The target is a lipocalin-like domain-containing protein from Chitinophaga, possibly one domain of it: MRSLLTSLLLLMLFCSCEKNDVEPAPAIDVTGAWQLSQQLSMPDTVWQNIASGDSAYYVFGSNGQFVFDAKSYHLTGTYKVIPSGDKVKLIVTGKDSVSQYLQVEKLNDTSIRIDDWLIGVNRQQTSRKFILIYK

Our starting design is a minibinder of 94 residues: DLLEVMYGIPNMSTKEKLETIEKYSEEMLRALKSMNVKDPQVDALIRYIEKLLKNTKKAIKNGNKISEDDLDTYVAQFQQSIQAFIYIQNKFSQ

The site has two parts. On the target's strands, Lys80, Ile91 and the stretch from Ser97 to Tyr101 meet the binder's fourth helix. Nearby, the target's Trp117 and its loop around Arg123 meet the third helix and the far end of the fourth. Every structure and outcome here is a computed prediction, and nothing has been measured in the lab.

We begin with p.Asp72Pro/p.Gln77His in helix 4, where Asp72 forms a salt bridge with the target's Lys80 and Gln77 rests against its Tyr101. The pair is predicted to be severely damaging. No reliable binding pose emerges. Proline may disrupt the helix as well as remove the charge, although histidine could share the blame.

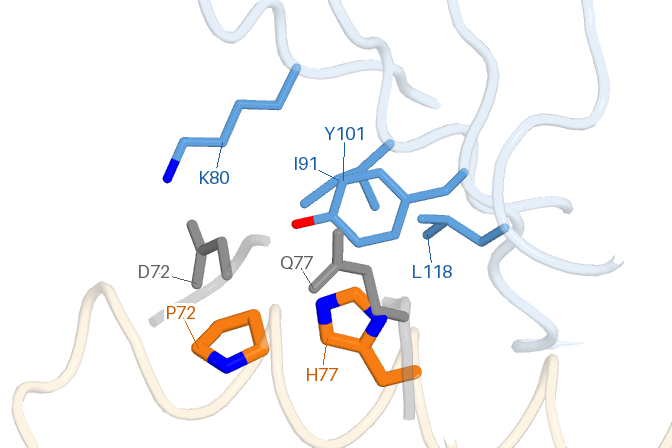
The substitutions p.Asp72Pro/p.Gln77His, with old side chains in gray, new ones in orange, and target residues including Lys80 and Tyr101 in blue. In every panel, a dashed line is a polar contact in that particular model; the description keeps to bonds found in a majority of the models.

Next comes p.Gln41Met/p.Tyr48Ile/p.Gln77Arg/p.Gln79Met. In helix 3, Gln41 hydrogen-bonds to the target backbone at Arg123 and Tyr48 lies against target Trp117. In helix 4, Gln77 meets target Tyr101 and Gln79 bonds to the target backbone at Ser97 and Ser99. This mutant is expected to hurt badly. It cannot be placed with confidence, perhaps because methionine cannot replace glutamine's hydrogen bonds.

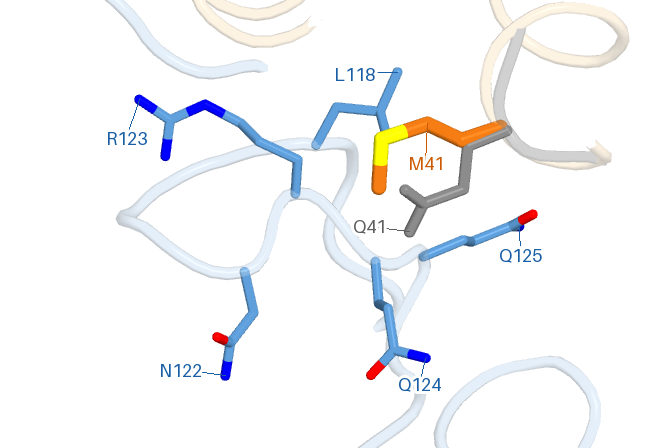
Here p.Gln41Met is overlaid on the earlier pose, near target Arg123 and Gln125.

In p.Leu45Val/p.Asp69Leu, we change a helix 3 leucine that grazes target Leu118, and a loop aspartate that pairs with target Lys80 and touches Ile82. The result is computed to be unfavorable. Val45 has no stable contact, and Leu69 keeps only target Ile82, so the missing salt bridge is a plausible cost.

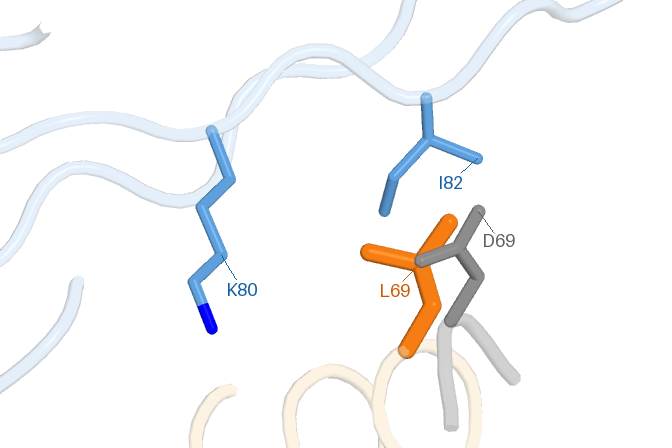
A view of p.Asp69Leu beside target Lys80 and Ile82.

Now take p.Leu45Phe/p.Gln80Asp. Leu45 only brushes the target, while the binder's Gln80, in helix 4, hydrogen-bonds to target Gln100 and the backbone of Tyr101. The combination is predicted to be highly damaging, leaving no dependable pose. Aspartate may be too short for those bonds, and it cannot donate one.

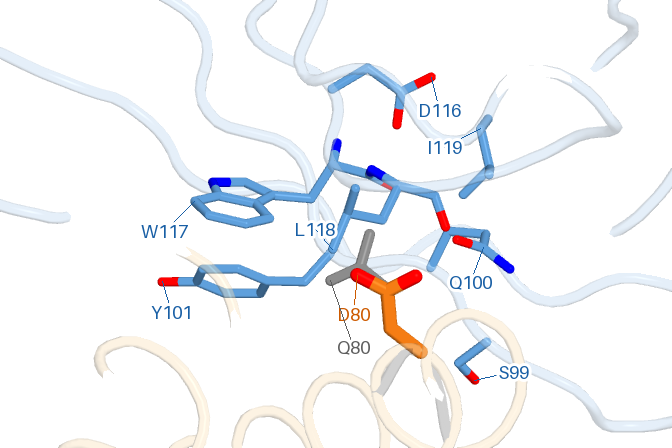
The earlier pose with p.Gln80Asp overlaid, near target Gln100 and Tyr101.

With p.Tyr48Met/p.Asp72Phe, we replace the ring against target Trp117 and an acid paired with target Lys80. This is computed to be very unfavorable. The placement is uncertain, though we know phenylalanine cannot form a salt bridge. The starting design remains the current lead.

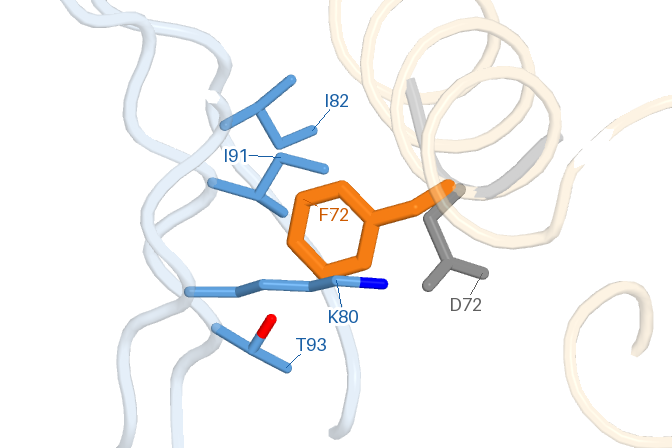
An overlay of p.Asp72Phe on the earlier pose, by target Lys80 and Ile91.

Consider p.Gln41Asn/p.Tyr48Glu/p.Ala84Ile/p.Ile88Phe. Gln41 and Tyr48 contact target Arg123 and Trp117, respectively. Late in helix 4, Ala84 skims target Leu118 and Ile88 has no steady partner. These substitutions are expected to help greatly, and all four pass into the current lead.

Asn41 now bonds to the target backbone at Met42 and Gln125, and Glu48 bonds to target Trp117 and Gln125. Ile84, Phe88 and the unchanged Leu45 gather around that tryptophan, while binder Pro40 settles against target Met42 and Pro43. Enclosing a large aromatic ring, with hydrogen bonds at its edge, probably explains the gain, but we cannot credit any single substitution.

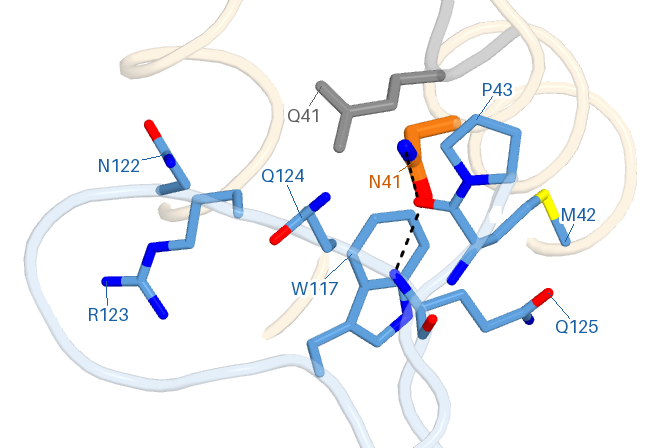
The substitution p.Gln41Asn among target Met42, Trp117 and Gln125.

The mutant p.Asn41Gln/p.Glu48Tyr restores two original residues, replacing those bonded to target Met42, Trp117 and Gln125. It is expected to hurt. Gln41 keeps the backbone bonds but no longer nestles against target Met42 or Trp117, and Tyr48 makes only glancing contact. So at least one of Asn41 and Glu48 appears to contribute.

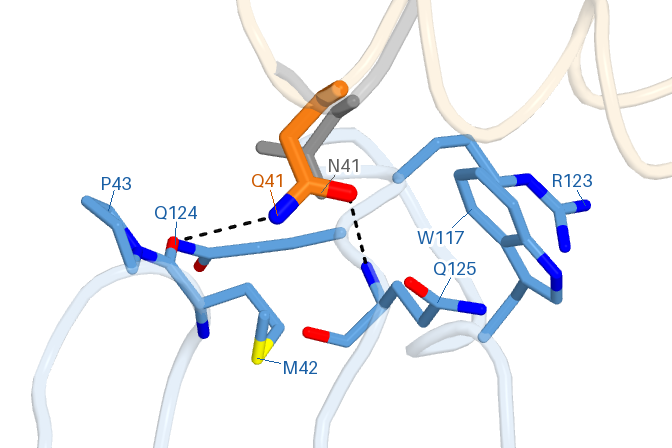
A close view of p.Asn41Gln with target Met42, Gln124 and Gln125.

What about p.Pro10Thr/p.Gln80Ser? Pro10, in helix 1, grazes target Ser97, and Gln80 still bonds to target Gln100 and Tyr101. The change is computed to be strongly unfavorable. Thr10 remains peripheral, while Ser80 loses the bonds and just brushes target Ser99, suggesting that serine lacks the reach.

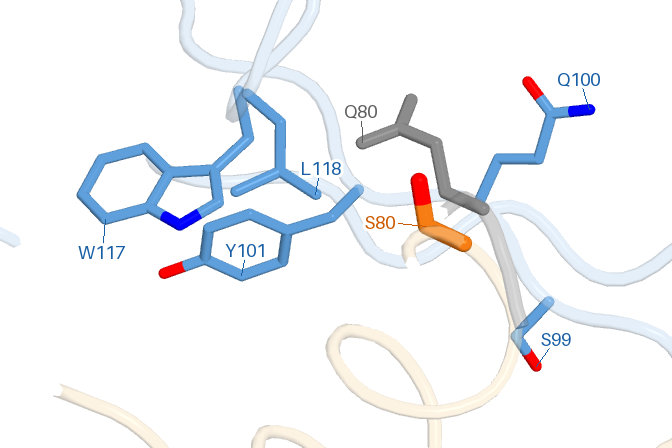
Here p.Gln80Ser appears with target Ser99, Gln100 and Tyr101.

In p.Pro40Ile/p.Gln80Tyr, that same glutamine changes along with the helix 3 proline lying on target Met42 and Pro43. The prediction is that this is very damaging. Ile40 retains only target Met42. Tyr80 touches target Gln100 and Leu118 and bonds to Asp116, but binder Asn41 and Glu48 both lose contacts. The larger side chains may unsettle helix 3.

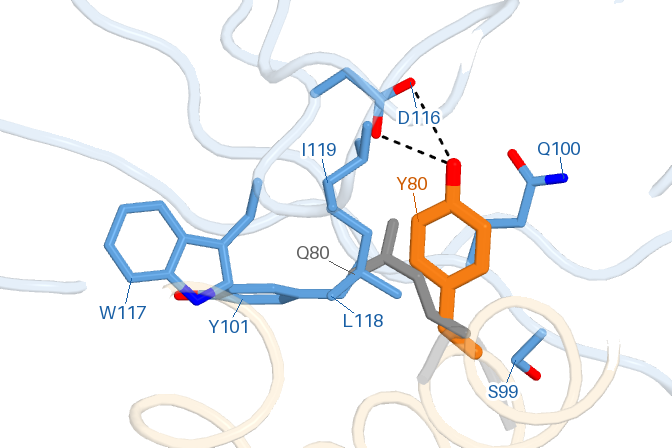
The substitution p.Gln80Tyr near target Gln100, Asp116 and Leu118.

We turn to p.Met6Leu/p.Met35Leu/p.Glu48Tyr/p.Phe88Leu. Met6 in helix 1 touches target Val98, Met35 in helix 2 has no regular target contact, and Glu48 and Phe88 both engage target Trp117. Together the four are computed to be unfavorable. Leu6 and Leu35 behave like their predecessors, but Tyr48 and Leu88 let go of the tryptophan, which seems the likelier cause.

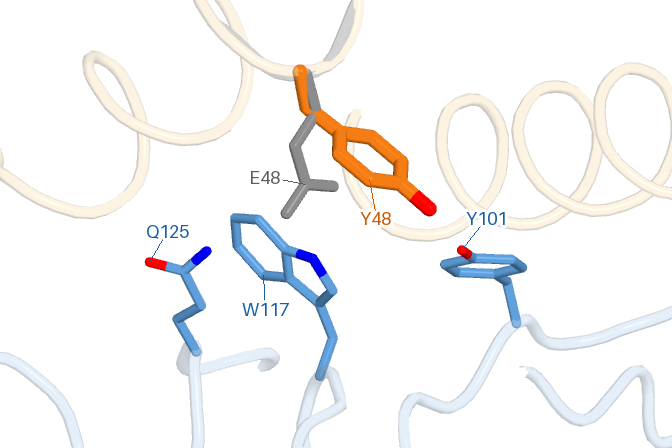
A view of p.Glu48Tyr with target Tyr101, Trp117 and Gln125.

The pair p.Pro10His/p.Ile84Gln alters the light contact with target Ser97 and the isoleucine against target Trp117 and Arg123. It is expected to hurt considerably. His10 gains hydrogen bonds to target Ser97 and Ser99, yet Gln84 hardly reaches the target and binder Pro40 loses its contacts. New polar bonds apparently do not repay the lost nonpolar packing.

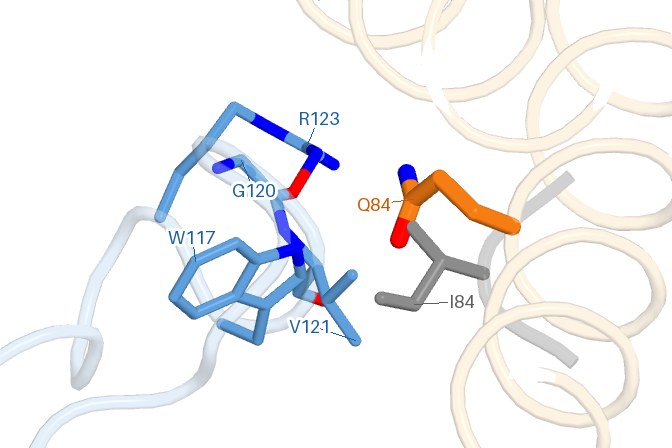
Here p.Ile84Gln is shown with target Trp117, Val121 and Arg123.

At the end of helix 4 we have p.Tyr87Leu/p.Phe88Tyr. Tyr87 lies along the target loop from Val121 to Arg123, bonding to Asn122, and Phe88 leans on target Trp117. This mutant is predicted to be severely damaging. The binder shifts: Leu87 has no lasting contact, and Tyr88 leaves the tryptophan to bond with target Asn122. The two original rings seem to do distinct jobs.

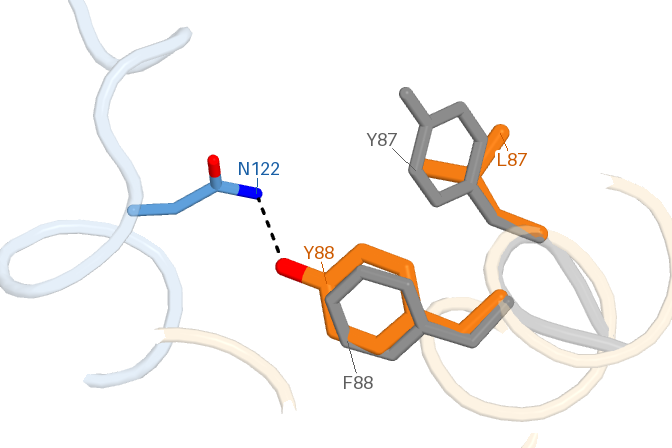
The substitutions p.Tyr87Leu/p.Phe88Tyr beside target Asn122, with the old binder overlaid on the new pose.

Over the strands, p.Ala76Thr/p.Gln79Ser changes an alanine against target Ile91 and the glutamine bonded to the target backbone at Ser97 and Ser99. The outcome is computed to be highly unfavorable, with no trustworthy pose. Threonine may crowd a tight spot, serine may fall short of the strand, or both.

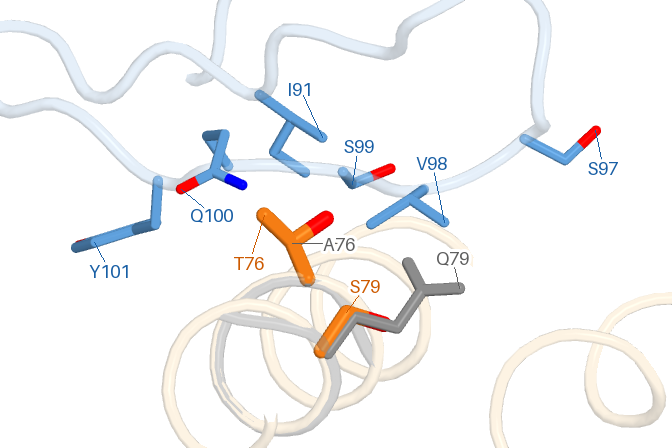
The earlier pose with p.Ala76Thr/p.Gln79Ser overlaid, near target Ile91, Ser97 and Ser99.

Next is p.Asn41Tyr/p.Gln79Met/p.Gln83Leu/p.Tyr87Asn. Asn41, Gln79 and Tyr87 all hydrogen-bond to the target, whereas Gln83, in helix 4, touches it only lightly. The set is expected to hurt a great deal. Tyr41 and Met79 still make contact but lose the backbone bonds, and Leu83 and Asn87 scarcely engage. Several losses probably add up.

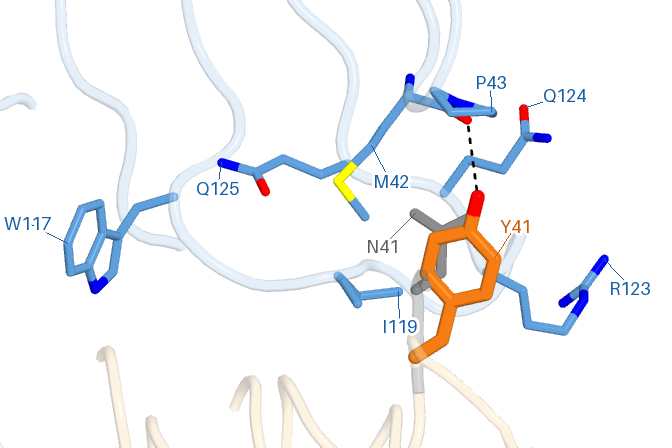
A close view of p.Asn41Tyr with target Met42, Arg123 and Gln124.

With p.Met6Val/p.Gln77Ile, branched side chains replace those resting on target Val98 and Tyr101. This is predicted to be very damaging. Both contacts survive, so the local picture does not explain it. Farther away, binder Asn41 loses target Met42 and Glu48 loses its bond to target Trp117, possibly through a subtle change in seating.

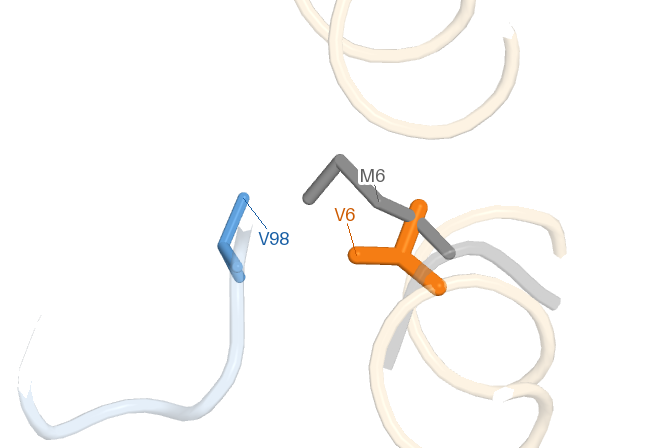
The substitution p.Met6Val next to target Val98.

In p.Glu68Ile/p.Ala76Gln, we change a loop glutamate that skims target Lys80 and the alanine facing target Ile91. The pair is computed to be strongly unfavorable. No convincing pose is found. As with threonine, a larger residue at position 76 may not fit, though neither was tried alone.

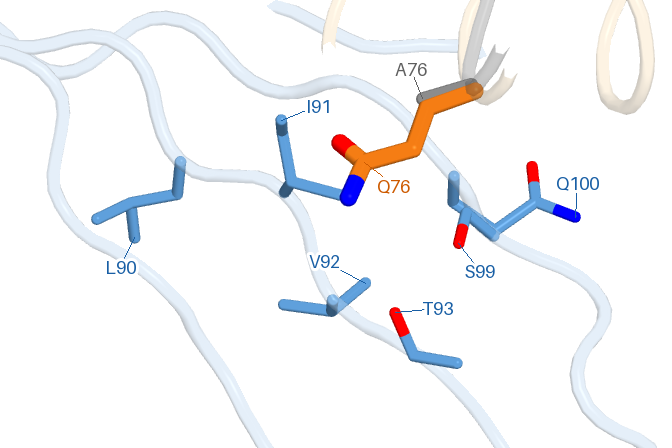
An overlay of p.Ala76Gln on the earlier pose, near target Ile91 and Ser99.

Now p.Thr73Val/p.Gln77Lys changes two helix 4 residues that both lie against target Tyr101. It is predicted to be advantageous, and both substitutions join the current lead. Val73 and Lys77 keep the same partner, so the contacts offer no clear reason. Perhaps valine's extra methyl group, or lysine's long hydrocarbon stem, suits the aromatic ring better.

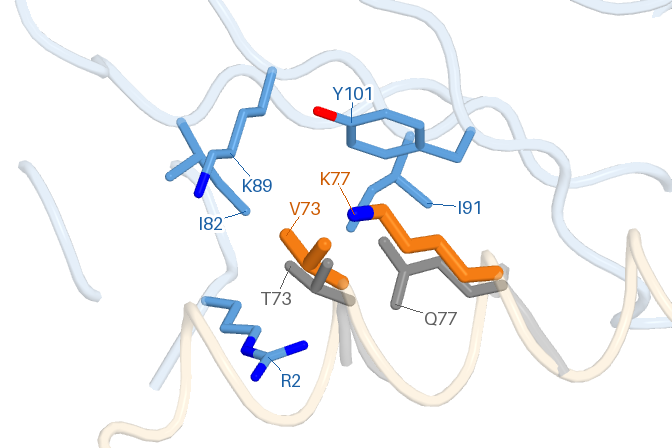
Here p.Thr73Val/p.Gln77Lys appears with target Lys89, Ile91 and Tyr101.

The mutant p.Asp72Gln/p.Phe88Gln replaces an acid paired with target Lys80 and the ring against target Trp117. It is expected to hurt substantially. Gln72 offers the lysine a hydrogen bond in place of a salt bridge, and both Gln88 and binder Leu45 lose the tryptophan. Weaker charge attraction and poorer packing may each contribute.

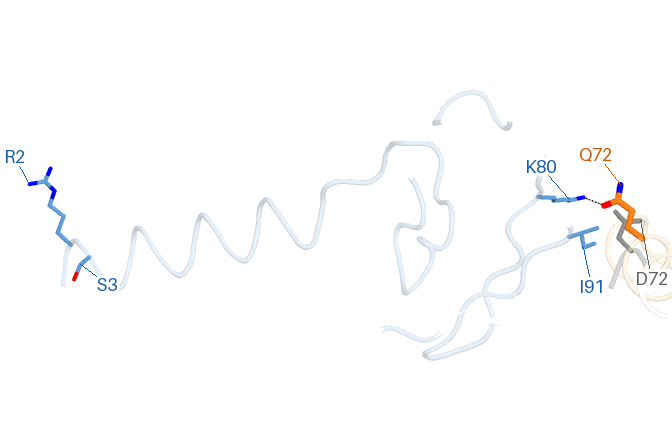
A view of p.Asp72Gln with target Lys80 and Ile91.

The best design overall therefore carries p.Gln41Asn/p.Tyr48Glu/p.Thr73Val/p.Gln77Lys/p.Ala84Ile/p.Ile88Phe. It is computed to be far more favorable than the start, and its interface is modelled with confidence.

Here is its sequence: DLLEVMYGIPNMSTKEKLETIEKYSEEMLRALKSMNVKDPNVDALIREIEKLLKNTKKAIKNGNKISEDDLDVYVAKFQQSIQIFIYFQNKFSQ

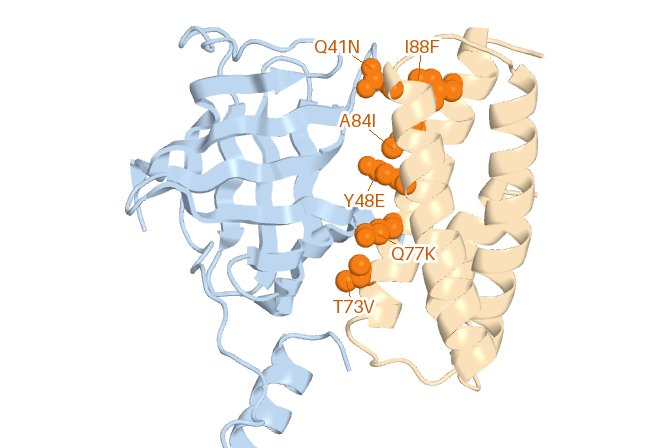
The whole final complex, with the target in pale blue, the binder in pale orange, and side chains that differ from the start as orange spheres.

So what does this target want from a binder? Since every mutant combines substitutions, our reading of each position is an inference. Around target Trp117, the predictions favor a nonpolar enclosure, supplied by binder Leu45, Ile84 and Phe88, with Asn41 and Glu48 providing hydrogen bonds. Flanking it, they favor Pro40 against target Met42 and Pro43, and Tyr87 along the target loop at Asn122.

Over the strands, they favor glutamines at binder positions 79 and 80, long enough to bond to the target backbone, and a small alanine at 76. Val73 with Lys77 suits target Tyr101, and acids at 69 and 72 complement target Lys80. The predictions argue against removing those charges, enlarging position 76, shortening or replacing the two glutamines, or putting polar side chains at 84 and 88, even when the mutant gains a hydrogen bond somewhere else.